Side-chain changes in a minibinder against precorrin-2 dehydrogenase

The starting design was a 71-residue minibinder set against precorrin-2 dehydrogenase from Staphylococcus. All structures and effects described here were computed from models of the interface, not measured.

Target sequence: MSFMPLLIDFSAKHVVVIGGGKIAERRVKTLLQYISHLDIVSPHLTETLAYYNKQGFVTWHAKKYELTDINNADFIVIATDNITVNNEIKEQAPAHALVNMSSEANSGNAMFPAIIQRGKLSIGISTSGASPKLTADIVKQLKAQYTEDYGAYVDFLYEYRQTVKQLNVSEKKKNQLLSEVLADEYKNPAQQQKALSWLKSQI

Starting binder sequence: MKKIKIRLKKMTAEQLQLLKDIFPEIAKNYGKIEIMLWVDSNSERKIRILEKIGLVEILEEVDDGDEEELQ

Predicted structure:
């Protein structure tokens, strides 16, 4: 199997999580940063997952897994502690579905990397199971380097670029403007605001 | 995309943790009087849920397309 890093638009995906324990909770927390709703099938939920259901962010089906739970799923998270049930779900998944076997590494066709989200900056890290400790150390170092302030800078770069596209100037001038804001002084929020305000006045 | 102005209501620690879990960009602004956001359909749906459960007040909405200057 060959796992290639991709950013996939999940906004229209039908997501089903099978399982309601701590593994399921971790995956649901990740997913809910990117989608607004998902289904959970499990006899029991953690306290946190039950709270999400009460508040309306997940739909809880309080029962054991059945084939009809995944008929229309685009992405399936398999997170039970029963290997027989997990294999059954995998075999019954729609052919086009992405399947994550969260309880059993390398058995599905989709994996969750460690994720750092800083505004529009996304960093995914995977050692493919070689060392969870090394992965955690890399994540810690990257979080220290790419802070929330850095995420605000990346969001500024995005808005600046969208605004440059609206200018009636040469492509050479557009490239010059885009390069200028990569200088360290533009990591300062006041400089970001000045640059955006000036640029918008040039439309 | 849609532009939405919201106010975050007083929250318990548990409610603030929920907000951090599902919409961390808004949670970073807890304590500010008003927040202006550009939102896609998933983010708008989350805001509607947050309003229904009493954690957010929607103050103003401006549809994609013709954007008016806000004062």
């Amino acid at each position: 199997m060959s796992f290639m890093p991709l950013l996939i638009d999940f906004s229209a995906k039908h997501v089903v999580v099978i399982g309601g324990g701590k593994i399921a909770e971790r995956r649901v927390k990740t997913l809910l940063q990117y989608i607004s709703h998902l289904d959970i099938v499990s006899p029991h939920l953690t306290e946190t997952l039950a709270y999400y259901n009460k508040q309306g962010f997940v739909t809880w089906h309080a029962k054991k897994y059945e084939l009809t739970d995944i008929n229309n799923a685009d992405f399936i998270v398999i997170a039970t502690d029963n290997i027989t049930v997990n294999n059954e779900i995998k075999e019954q998944a729609p052919a086009h579905a992405l399947v994550n076997m969260s309880s059993e590494a390398n058995s599905g066709n989709a994996m969750f990397p460690a994720i750092i989200q800083r505004g529009k900056l996304s960093i995914g890290i995977s050692t493919s199971g070689a060392s969870p400790k090394l992965t955690a150390d890399i994540v810690k170092q990257l979080k220290a380097q790419y802070t929330e302030d850095y995420g605000a800078y990346v969001d500024f770069l995005y808005e600046y670029r969208q605004t440059v596209k609206q200018l009636n100037v040469s492509e050479k001038k557009k490239n010059q403007l885009l390069s200028e804001v990569l200088a360290d002084e533009y990591k300062n929020p006041a400089q970001q605001q000045k640059a955006l305000s000036w640029l918008k006045s040039q439309i | 995309m849609k532009k939405i102005k919201i106010r975050l209501k007083k929250m318990t620690a548990e409610q603030l943790q929920l907000l951090k879990d599902i919409f961390p960009e808004i949670a970073k602004n807890y304590g500010k009087i008003e927040i202006m956001l550009w939102v896609d359909s998933n983010s708008e749906r989350k805001i509607r849920i947050l309003e229904k459960i009493g954690l957010v007040e929607i103050l103003e909405e401006v549809d994609d397309g013709d954007e008016e200057e806000l004062q």

The binder's first and third helices lay across a largely aromatic patch formed by target Leu32, Tyr51, Tyr52 and Phe57. The third helix also reached the target loops bearing Ser11 and Ser36, while the second made a salt bridge to target Glu148. Each round changed several binder residues and was compared with the reference, the best design up to that point.

Round 1. Asparagine 42 was changed to lysine, arginine 45 to tyrosine and leucine 50 to threonine. Asn42 had hydrogen-bonded to target Ser11 and Ser36, Arg45 had rested on Ser36, and Leu50 on Phe57. The set was predicted to be very harmful and was dropped. No reliable binding pose emerged, perhaps because the third helix lost both a compact hydrogen-bonding group and some nonpolar cover.

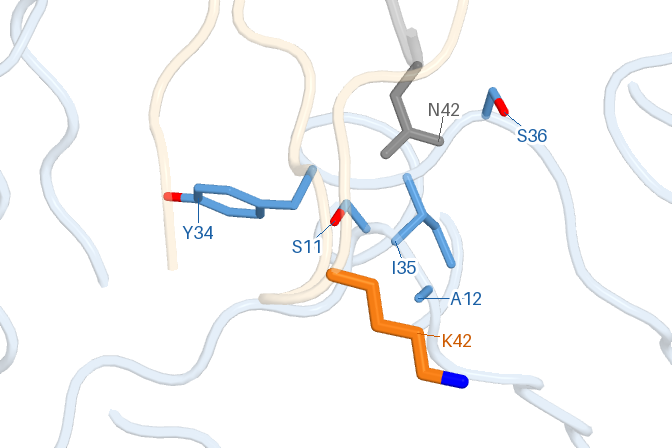
Asparagine 42 to lysine, laid onto the reference pose near target Ser11 and Ser36, with the old side chain gray, the new one orange and target residues blue. Throughout, dashed lines are the polar contacts of just the one model drawn; some don't hold up in repeat predictions, and the text doesn't count them.

Round 2. The changes were leucine 18 to tryptophan, isoleucine 22 to tyrosine and asparagine 42 to leucine. Leu18 had sat among target Tyr51, Tyr52, Gln55 and Phe57, Ile22 against Leu32 and Phe57, and Asn42 at the serine loops. The result was computed to be strongly unfavorable, with no dependable placement. Two large rings may have crowded the patch, and a leucine side chain cannot make hydrogen bonds.

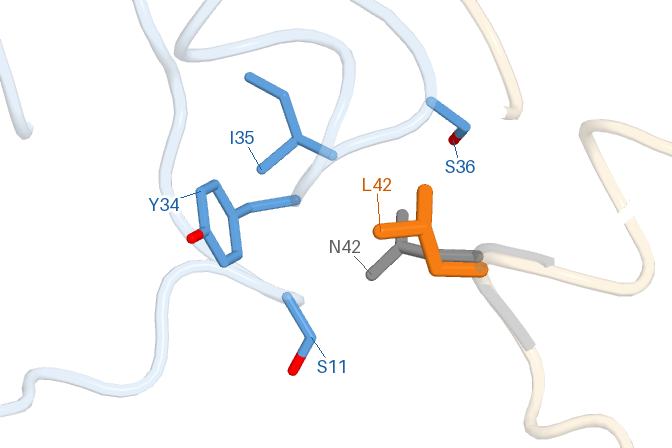
Asparagine 42 to leucine, overlaid on the reference pose beside target Ser11, Ile35 and Ser36.

Round 3. Leucine 18 went to isoleucine, aspartate 21 to glutamate, lysine 28 to glutamate and arginine 45 to lysine. The old residues had met, respectively, the target's aromatic patch, Tyr52, Glu148 and Ser36. This combination was predicted to be severely harmful, and its pose was uncertain. Turning the salt bridge with target Glu148 into a pair of like charges was one plausible cause.

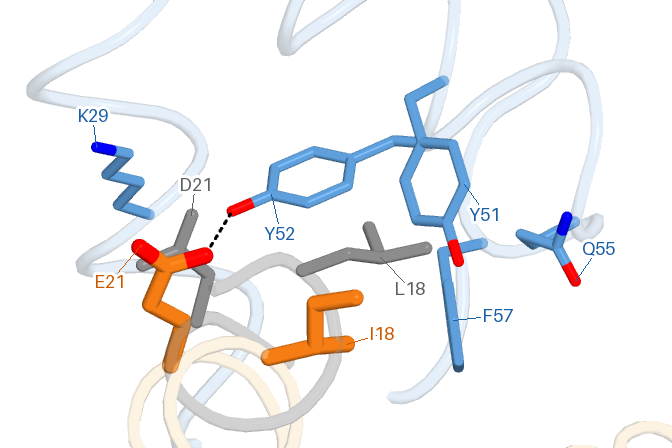
Aspartate 21 to glutamate and leucine 18 to isoleucine, with target Lys29, Tyr51, Tyr52 and Phe57.

Round 4. Arginine 45 was changed to tyrosine, lysine 46 to tryptophan and isoleucine 49 to tryptophan. The first two had touched target Ser36, Lys46 had also bonded to the Leu32 backbone, and both Lys46 and Ile49 had met Phe57. The effect was computed to be highly unfavorable. No credible complex formed, suggesting too little room for three new rings on one helix face.

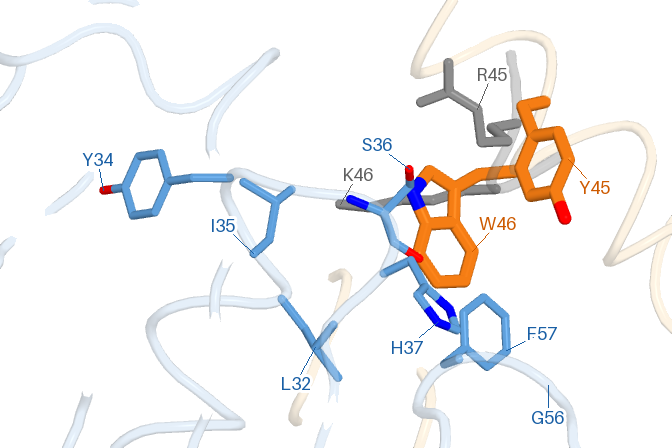
Lysine 46 to tryptophan and arginine 45 to tyrosine, placed on the reference pose near target Leu32, Ser36 and Phe57.

Round 5. Isoleucine 22 went to methionine, isoleucine 49 to alanine, leucine 50 to phenylalanine and isoleucine 53 to valine. The first three had surrounded target Phe57, and Ile53 had touched Gln55. Together they were predicted to be very harmful, leaving no trustworthy pose. All four remained nonpolar, so the fit around target Phe57 probably depended on shape as well as hydrophobicity.

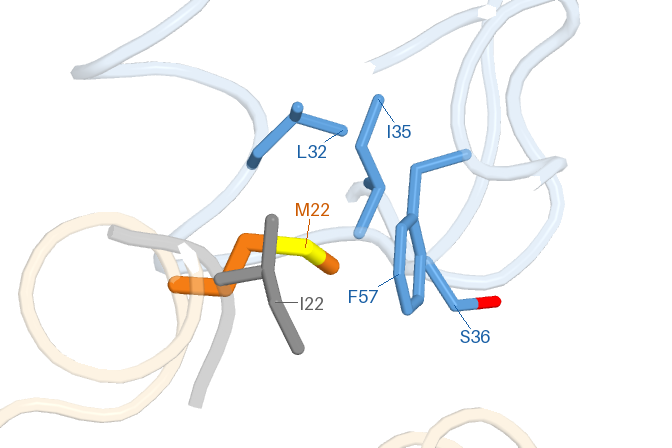
Isoleucine 22 to methionine beside target Leu32 and Phe57.

Round 6. The changes were glutamate 14 to glutamine, leucine 18 to phenylalanine, glutamate 25 to tyrosine and isoleucine 49 to lysine. Glu14 had touched target Tyr51, Leu18 the aromatic patch and Ile49 Phe57, while Glu25 had no steady partner. The set was predicted to be helpful and became the reference. Gln14 and Phe18 kept the earlier partners, and Tyr25 grazed target Asp155. Lys49 still lay on target Phe57 but added hydrogen bonds to the backbone of Ser36 and Gly56. Binder Asn42 shifted to bond with the target Tyr34 backbone, and Arg45 took over at Ser11. A ring among rings and a lysine serving two purposes may both have contributed, though neither was tested alone.

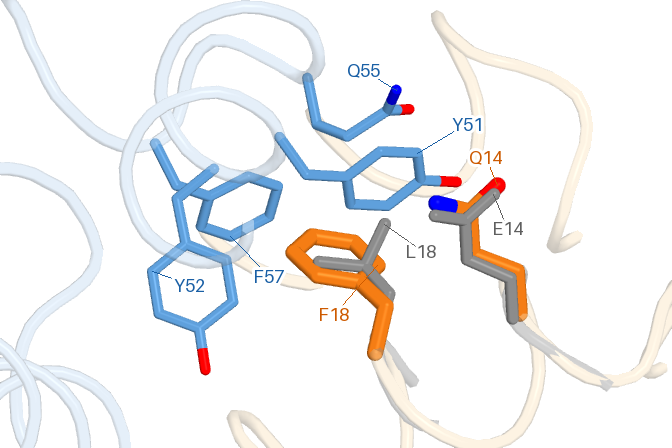
Leucine 18 to phenylalanine and glutamate 14 to glutamine, against target Tyr51, Tyr52, Gln55 and Phe57.

Round 7. Isoleucine 22 was changed to threonine, lysine 28 to asparagine and asparagine 42 to aspartate. These had contacted target Leu32 and Phe57, Glu148, and Ser11, Tyr34 and Ile35, respectively. The outcome was computed to be strongly unfavorable, and the reference stood. Thr22 kept its neighbors, and Asn28 replaced the salt bridge with a hydrogen bond. Asp42 lost the bond to the target Tyr34 backbone and lay near target Asp9, while binder Arg45 let go of Ser11. Repulsion between the aspartates was a likely contributor.

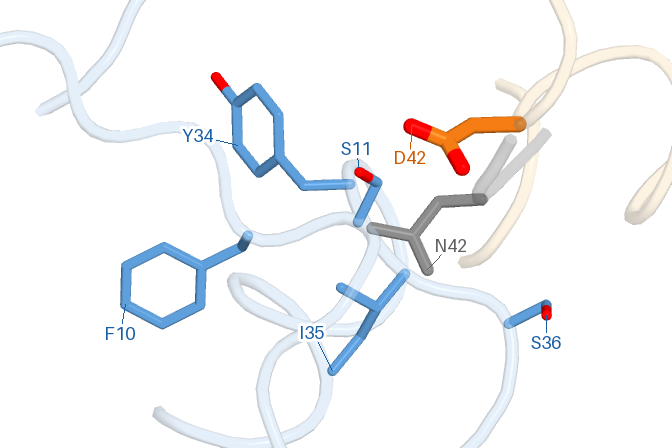
Asparagine 42 to aspartate near target Ser11, Tyr34 and Ile35.

Round 8. Asparagine 29 went to glutamine, lysine 46 to threonine and glutamate 69 to lysine. Only Lys46 had steady contacts, bonding to the backbone of target Leu32 and Gln33 and resting on Ser36 and Phe57. The changes were computed to be favorable and were carried forward. Thr46 touched only target Phe57, and the other two stayed clear of the target. Elsewhere, the backbone of binder Asp21 gained a hydrogen bond to target Gln33, and binder Trp38 reached target Lys120. The binder may have settled slightly differently, but the contacts did not clearly explain the gain.

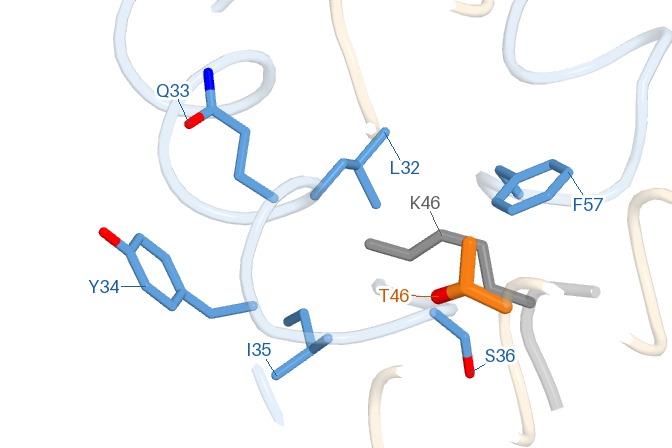
Lysine 46 to threonine, with target Leu32, Gln33, Ser36 and Phe57.

Round 9. The changes were aspartate 21 to glutamate, leucine 50 to glutamate and lysine 69 to glycine. Asp21 had lain against target Lys29 and bonded to Tyr52 and Gln33, Leu50 had covered Phe57, and Lys69 had no steady contact. The variant was predicted to be severely harmful and could not be placed with confidence. A charge against the target Phe57 ring was probably costly, and the longer acid at 21 may have fitted poorly.

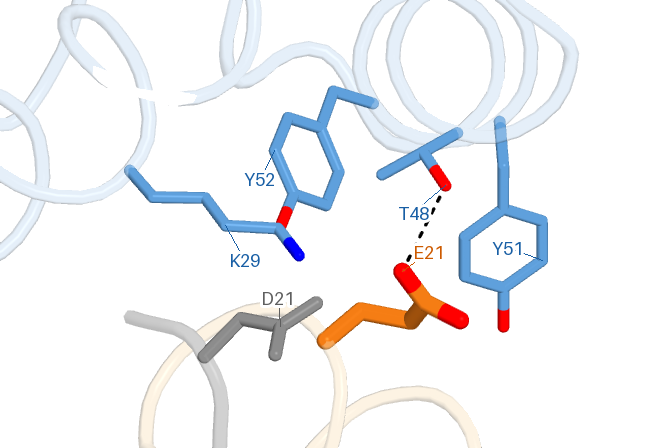
Aspartate 21 to glutamate near target Lys29 and Tyr52.

Round 10. Aspartate 21 was changed to phenylalanine, lysine 49 to arginine and leucine 50 to phenylalanine. Asp21 had bonded to target Tyr52, Lys49 to the Ser36 and Gly56 backbone, and Leu50 had lain on Phe57. These were computed to be highly unfavorable, with no convincing pose. Each replacement was bulkier, and phenylalanine could not supply the side-chain bond to target Tyr52.

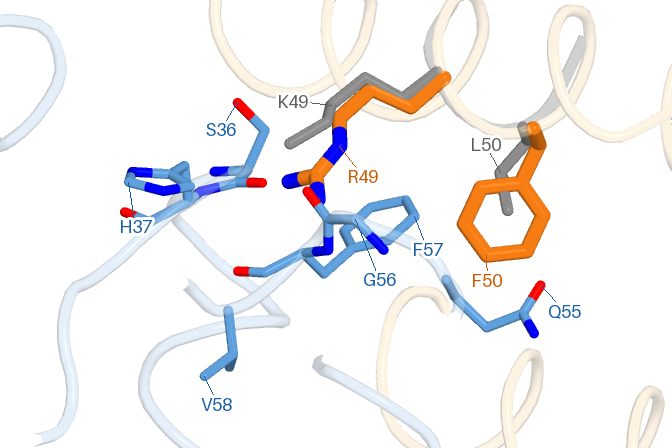
Lysine 49 to arginine and leucine 50 to phenylalanine, superposed on the reference pose by target Ser36, Gly56 and Phe57.

Round 11. Glutamine 15 went to histidine, aspartate 21 to glutamine and lysine 28 to glutamine. Gln15 had brushed target Tyr51, Asp21 had met Lys29 and Tyr52, and Lys28 had rested on Glu148. The trio was predicted to be very harmful, and the binding geometry was left unresolved. Removing two charges that faced opposite charges on the target may have been responsible.

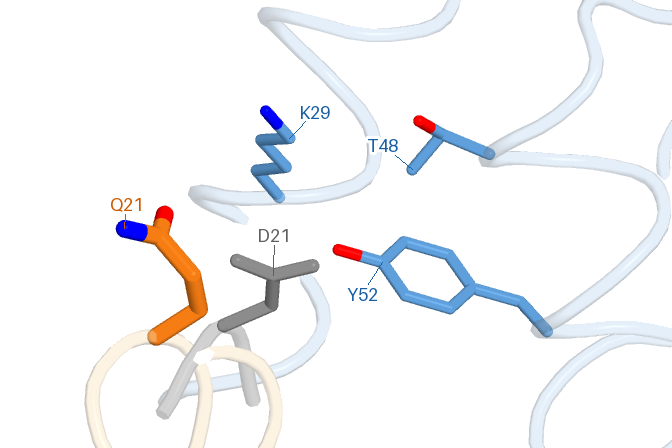
Aspartate 21 to glutamine, with target Lys29, Thr48 and Tyr52.

Round 12. The changes were lysine 28 to asparagine, tryptophan 38 to phenylalanine, serine 41 to threonine and isoleucine 53 to tyrosine. Trp38 had spanned target Lys120, Tyr158, Glu159 and Gln162, while Lys28 touched Glu148, Ser41 skimmed Ser11 and Ile53 met Gln55. The set was computed to be unfavorable and was not kept. Asn28 bonded to target Glu148, Thr41 settled on Ser11, Tyr53 stayed on Gln55, and Phe38 traded Gln162 for Asp155. The smaller ring at 38 may have covered that surface less well, but the contacts gave no clear cause.

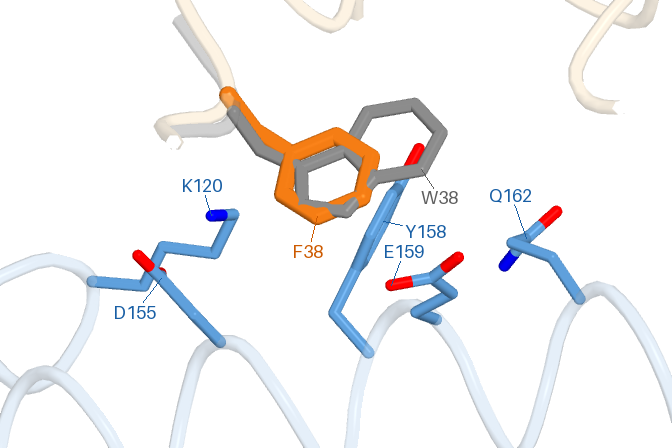
Tryptophan 38 to phenylalanine among target Lys120, Asp155, Tyr158, Glu159 and Gln162.

Round 13. Isoleucine 22 was changed to valine, isoleucine 33 to glutamate, threonine 46 to lysine and glutamate 68 to serine. Ile22 had touched target Leu32 and Phe57, Thr46 only Phe57, and the others nothing steadily. The changes were predicted to be harmless but brought no gain, so the reference remained. Val22 kept both partners. Lys46 regained its bonds to the target Leu32 and Gln33 backbone, while binder Asp21 lost its bond to Gln33. Gains and losses may have cancelled, and threonine at 46 appeared dispensable.

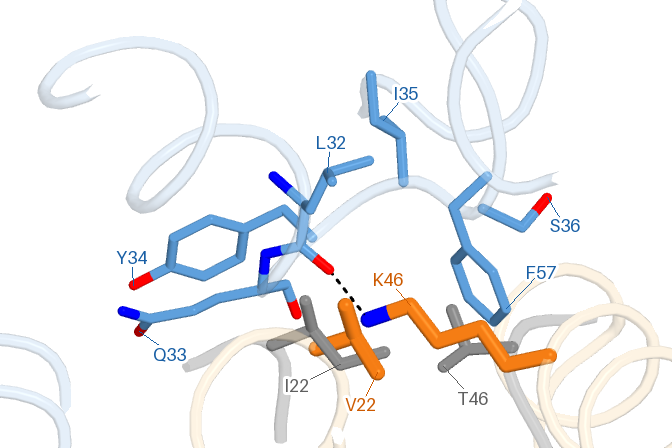
Threonine 46 to lysine and isoleucine 22 to valine, near target Leu32, Gln33 and Phe57.

Round 14. Phenylalanine 18 went to proline, isoleucine 22 to methionine, tyrosine 25 to glutamate and leucine 50 to isoleucine. Phe18, Ile22 and Leu50 had all met target Phe57, and Tyr25 had touched Gly119 and bonded to Asp155. The result was computed to be strongly unfavorable, without a reliable pose. Proline probably disturbed the first helix, and glutamate would have brought an acid toward target Asp155.

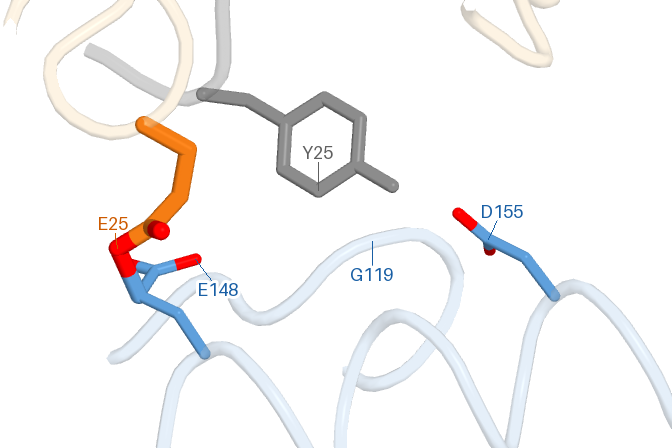
Tyrosine 25 to glutamate, with target Gly119, Glu148 and Asp155.

Round 15. The changes were lysine 3 to methionine, phenylalanine 18 to leucine, aspartate 21 to alanine and isoleucine 22 to methionine. Lys3 had formed a salt bridge with target Glu159, though close to Lys200, and the others had lined the aromatic patch. This set was predicted to be severely harmful, and no dependable complex resulted. Leucine at 18 had served in the starting design, so the lost salt bridge, the lost bond to target Tyr52 or the methionine at 22 were likelier causes.

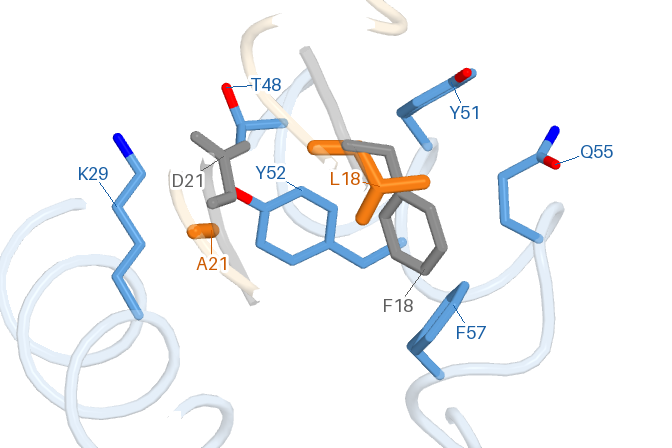
Phenylalanine 18 to leucine and aspartate 21 to alanine, by target Lys29, Tyr51, Tyr52 and Phe57.

Round 16. Aspartate 21 was changed to histidine, isoleucine 53 to valine and aspartate 66 to tyrosine. Asp21 had engaged target Lys29, Gln33 and Tyr52, Ile53 had rested on Gln55, and Asp66 had no steady partner. The effect was computed to be highly unfavorable. His21 kept both hydrogen bonds but no longer lay against target Tyr52, Val53 scarcely reached Gln55, and Tyr66 stayed clear. Losing the negative charge beside target Lys29 may have mattered, although the modest contact changes hardly explained so large a drop.

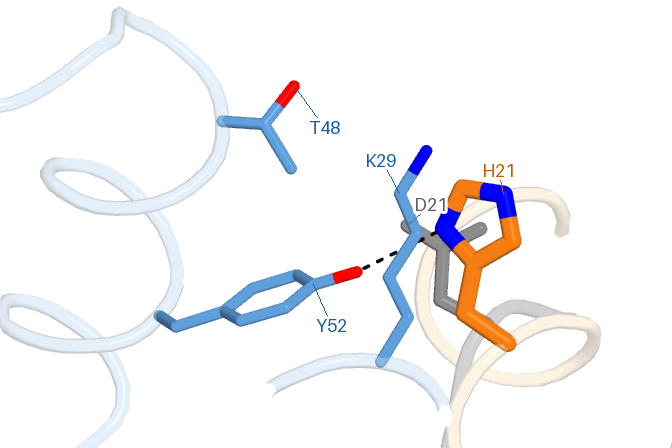
Aspartate 21 to histidine beside target Lys29 and Tyr52.

Round 17. Phenylalanine 18 went to aspartate, isoleucine 22 to leucine, asparagine 42 to glutamine and lysine 49 to arginine. Phe18 and Ile22 had occupied the aromatic patch, Asn42 had bonded to the target Tyr34 backbone, and Lys49 to that of Ser36 and Gly56. The combination was predicted to be very harmful and gave no credible pose. A charge in the middle of the aromatic patch was the most obvious suspect.

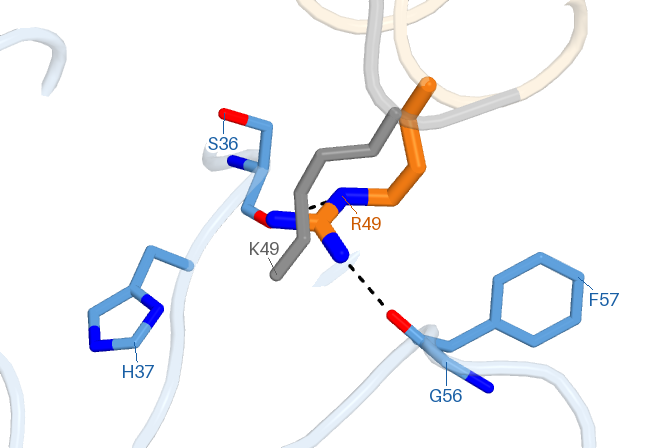
Lysine 49 to arginine near target Ser36, Gly56 and Phe57.

The best design overall came from round 8, carrying its three changes and the four from round 6. It was predicted to improve on the start, and its interface was modelled with confidence.

Final binder sequence: MKKIKIRLKKMTAQQLQFLKDIFPYIAKQYGKIEIMLWVDSNSERTIRKLEKIGLVEILEEVDDGDEEKLQ

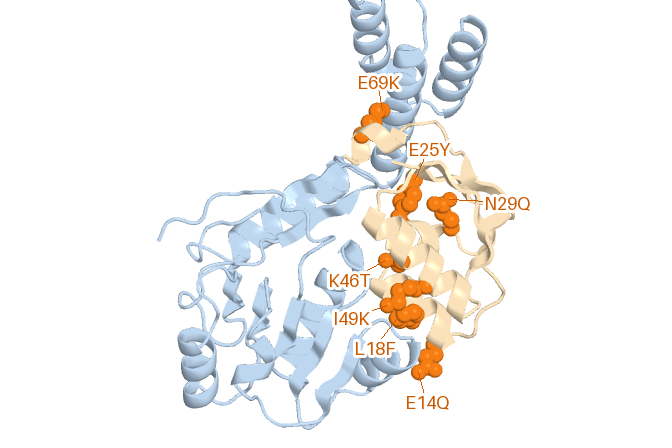
The final complex, with the target pale blue, the binder pale orange and the side chains that differ from the start as orange spheres.

For this target, the predictions favored well-fitted nonpolar cover around target Phe57 and its neighbors: phenylalanine at binder position 18, isoleucine or valine at 22, leucine at 50 and isoleucine at 53. At the rim they favored Asp21 by target Lys29 and Tyr52, Asn42 at the target Tyr34 backbone, and Lys49, whose chain lay on target Phe57 while its tip bonded to nearby backbone. Position 46 accepted threonine or lysine. On the target's second surface, the best design set Tyr25 against Asp155, Trp38 against Lys120 and Tyr158, and Lys3 and Lys28 by Glu159 and Glu148.

The predictions disfavored sets that put acids in the aromatic patch or near target Asp9, Glu148 and Asp155, crowded the third helix with rings, or replaced binder Asp21, Asn42 or Leu50. Because every round combined several changes, these preferences for single positions remained inferences.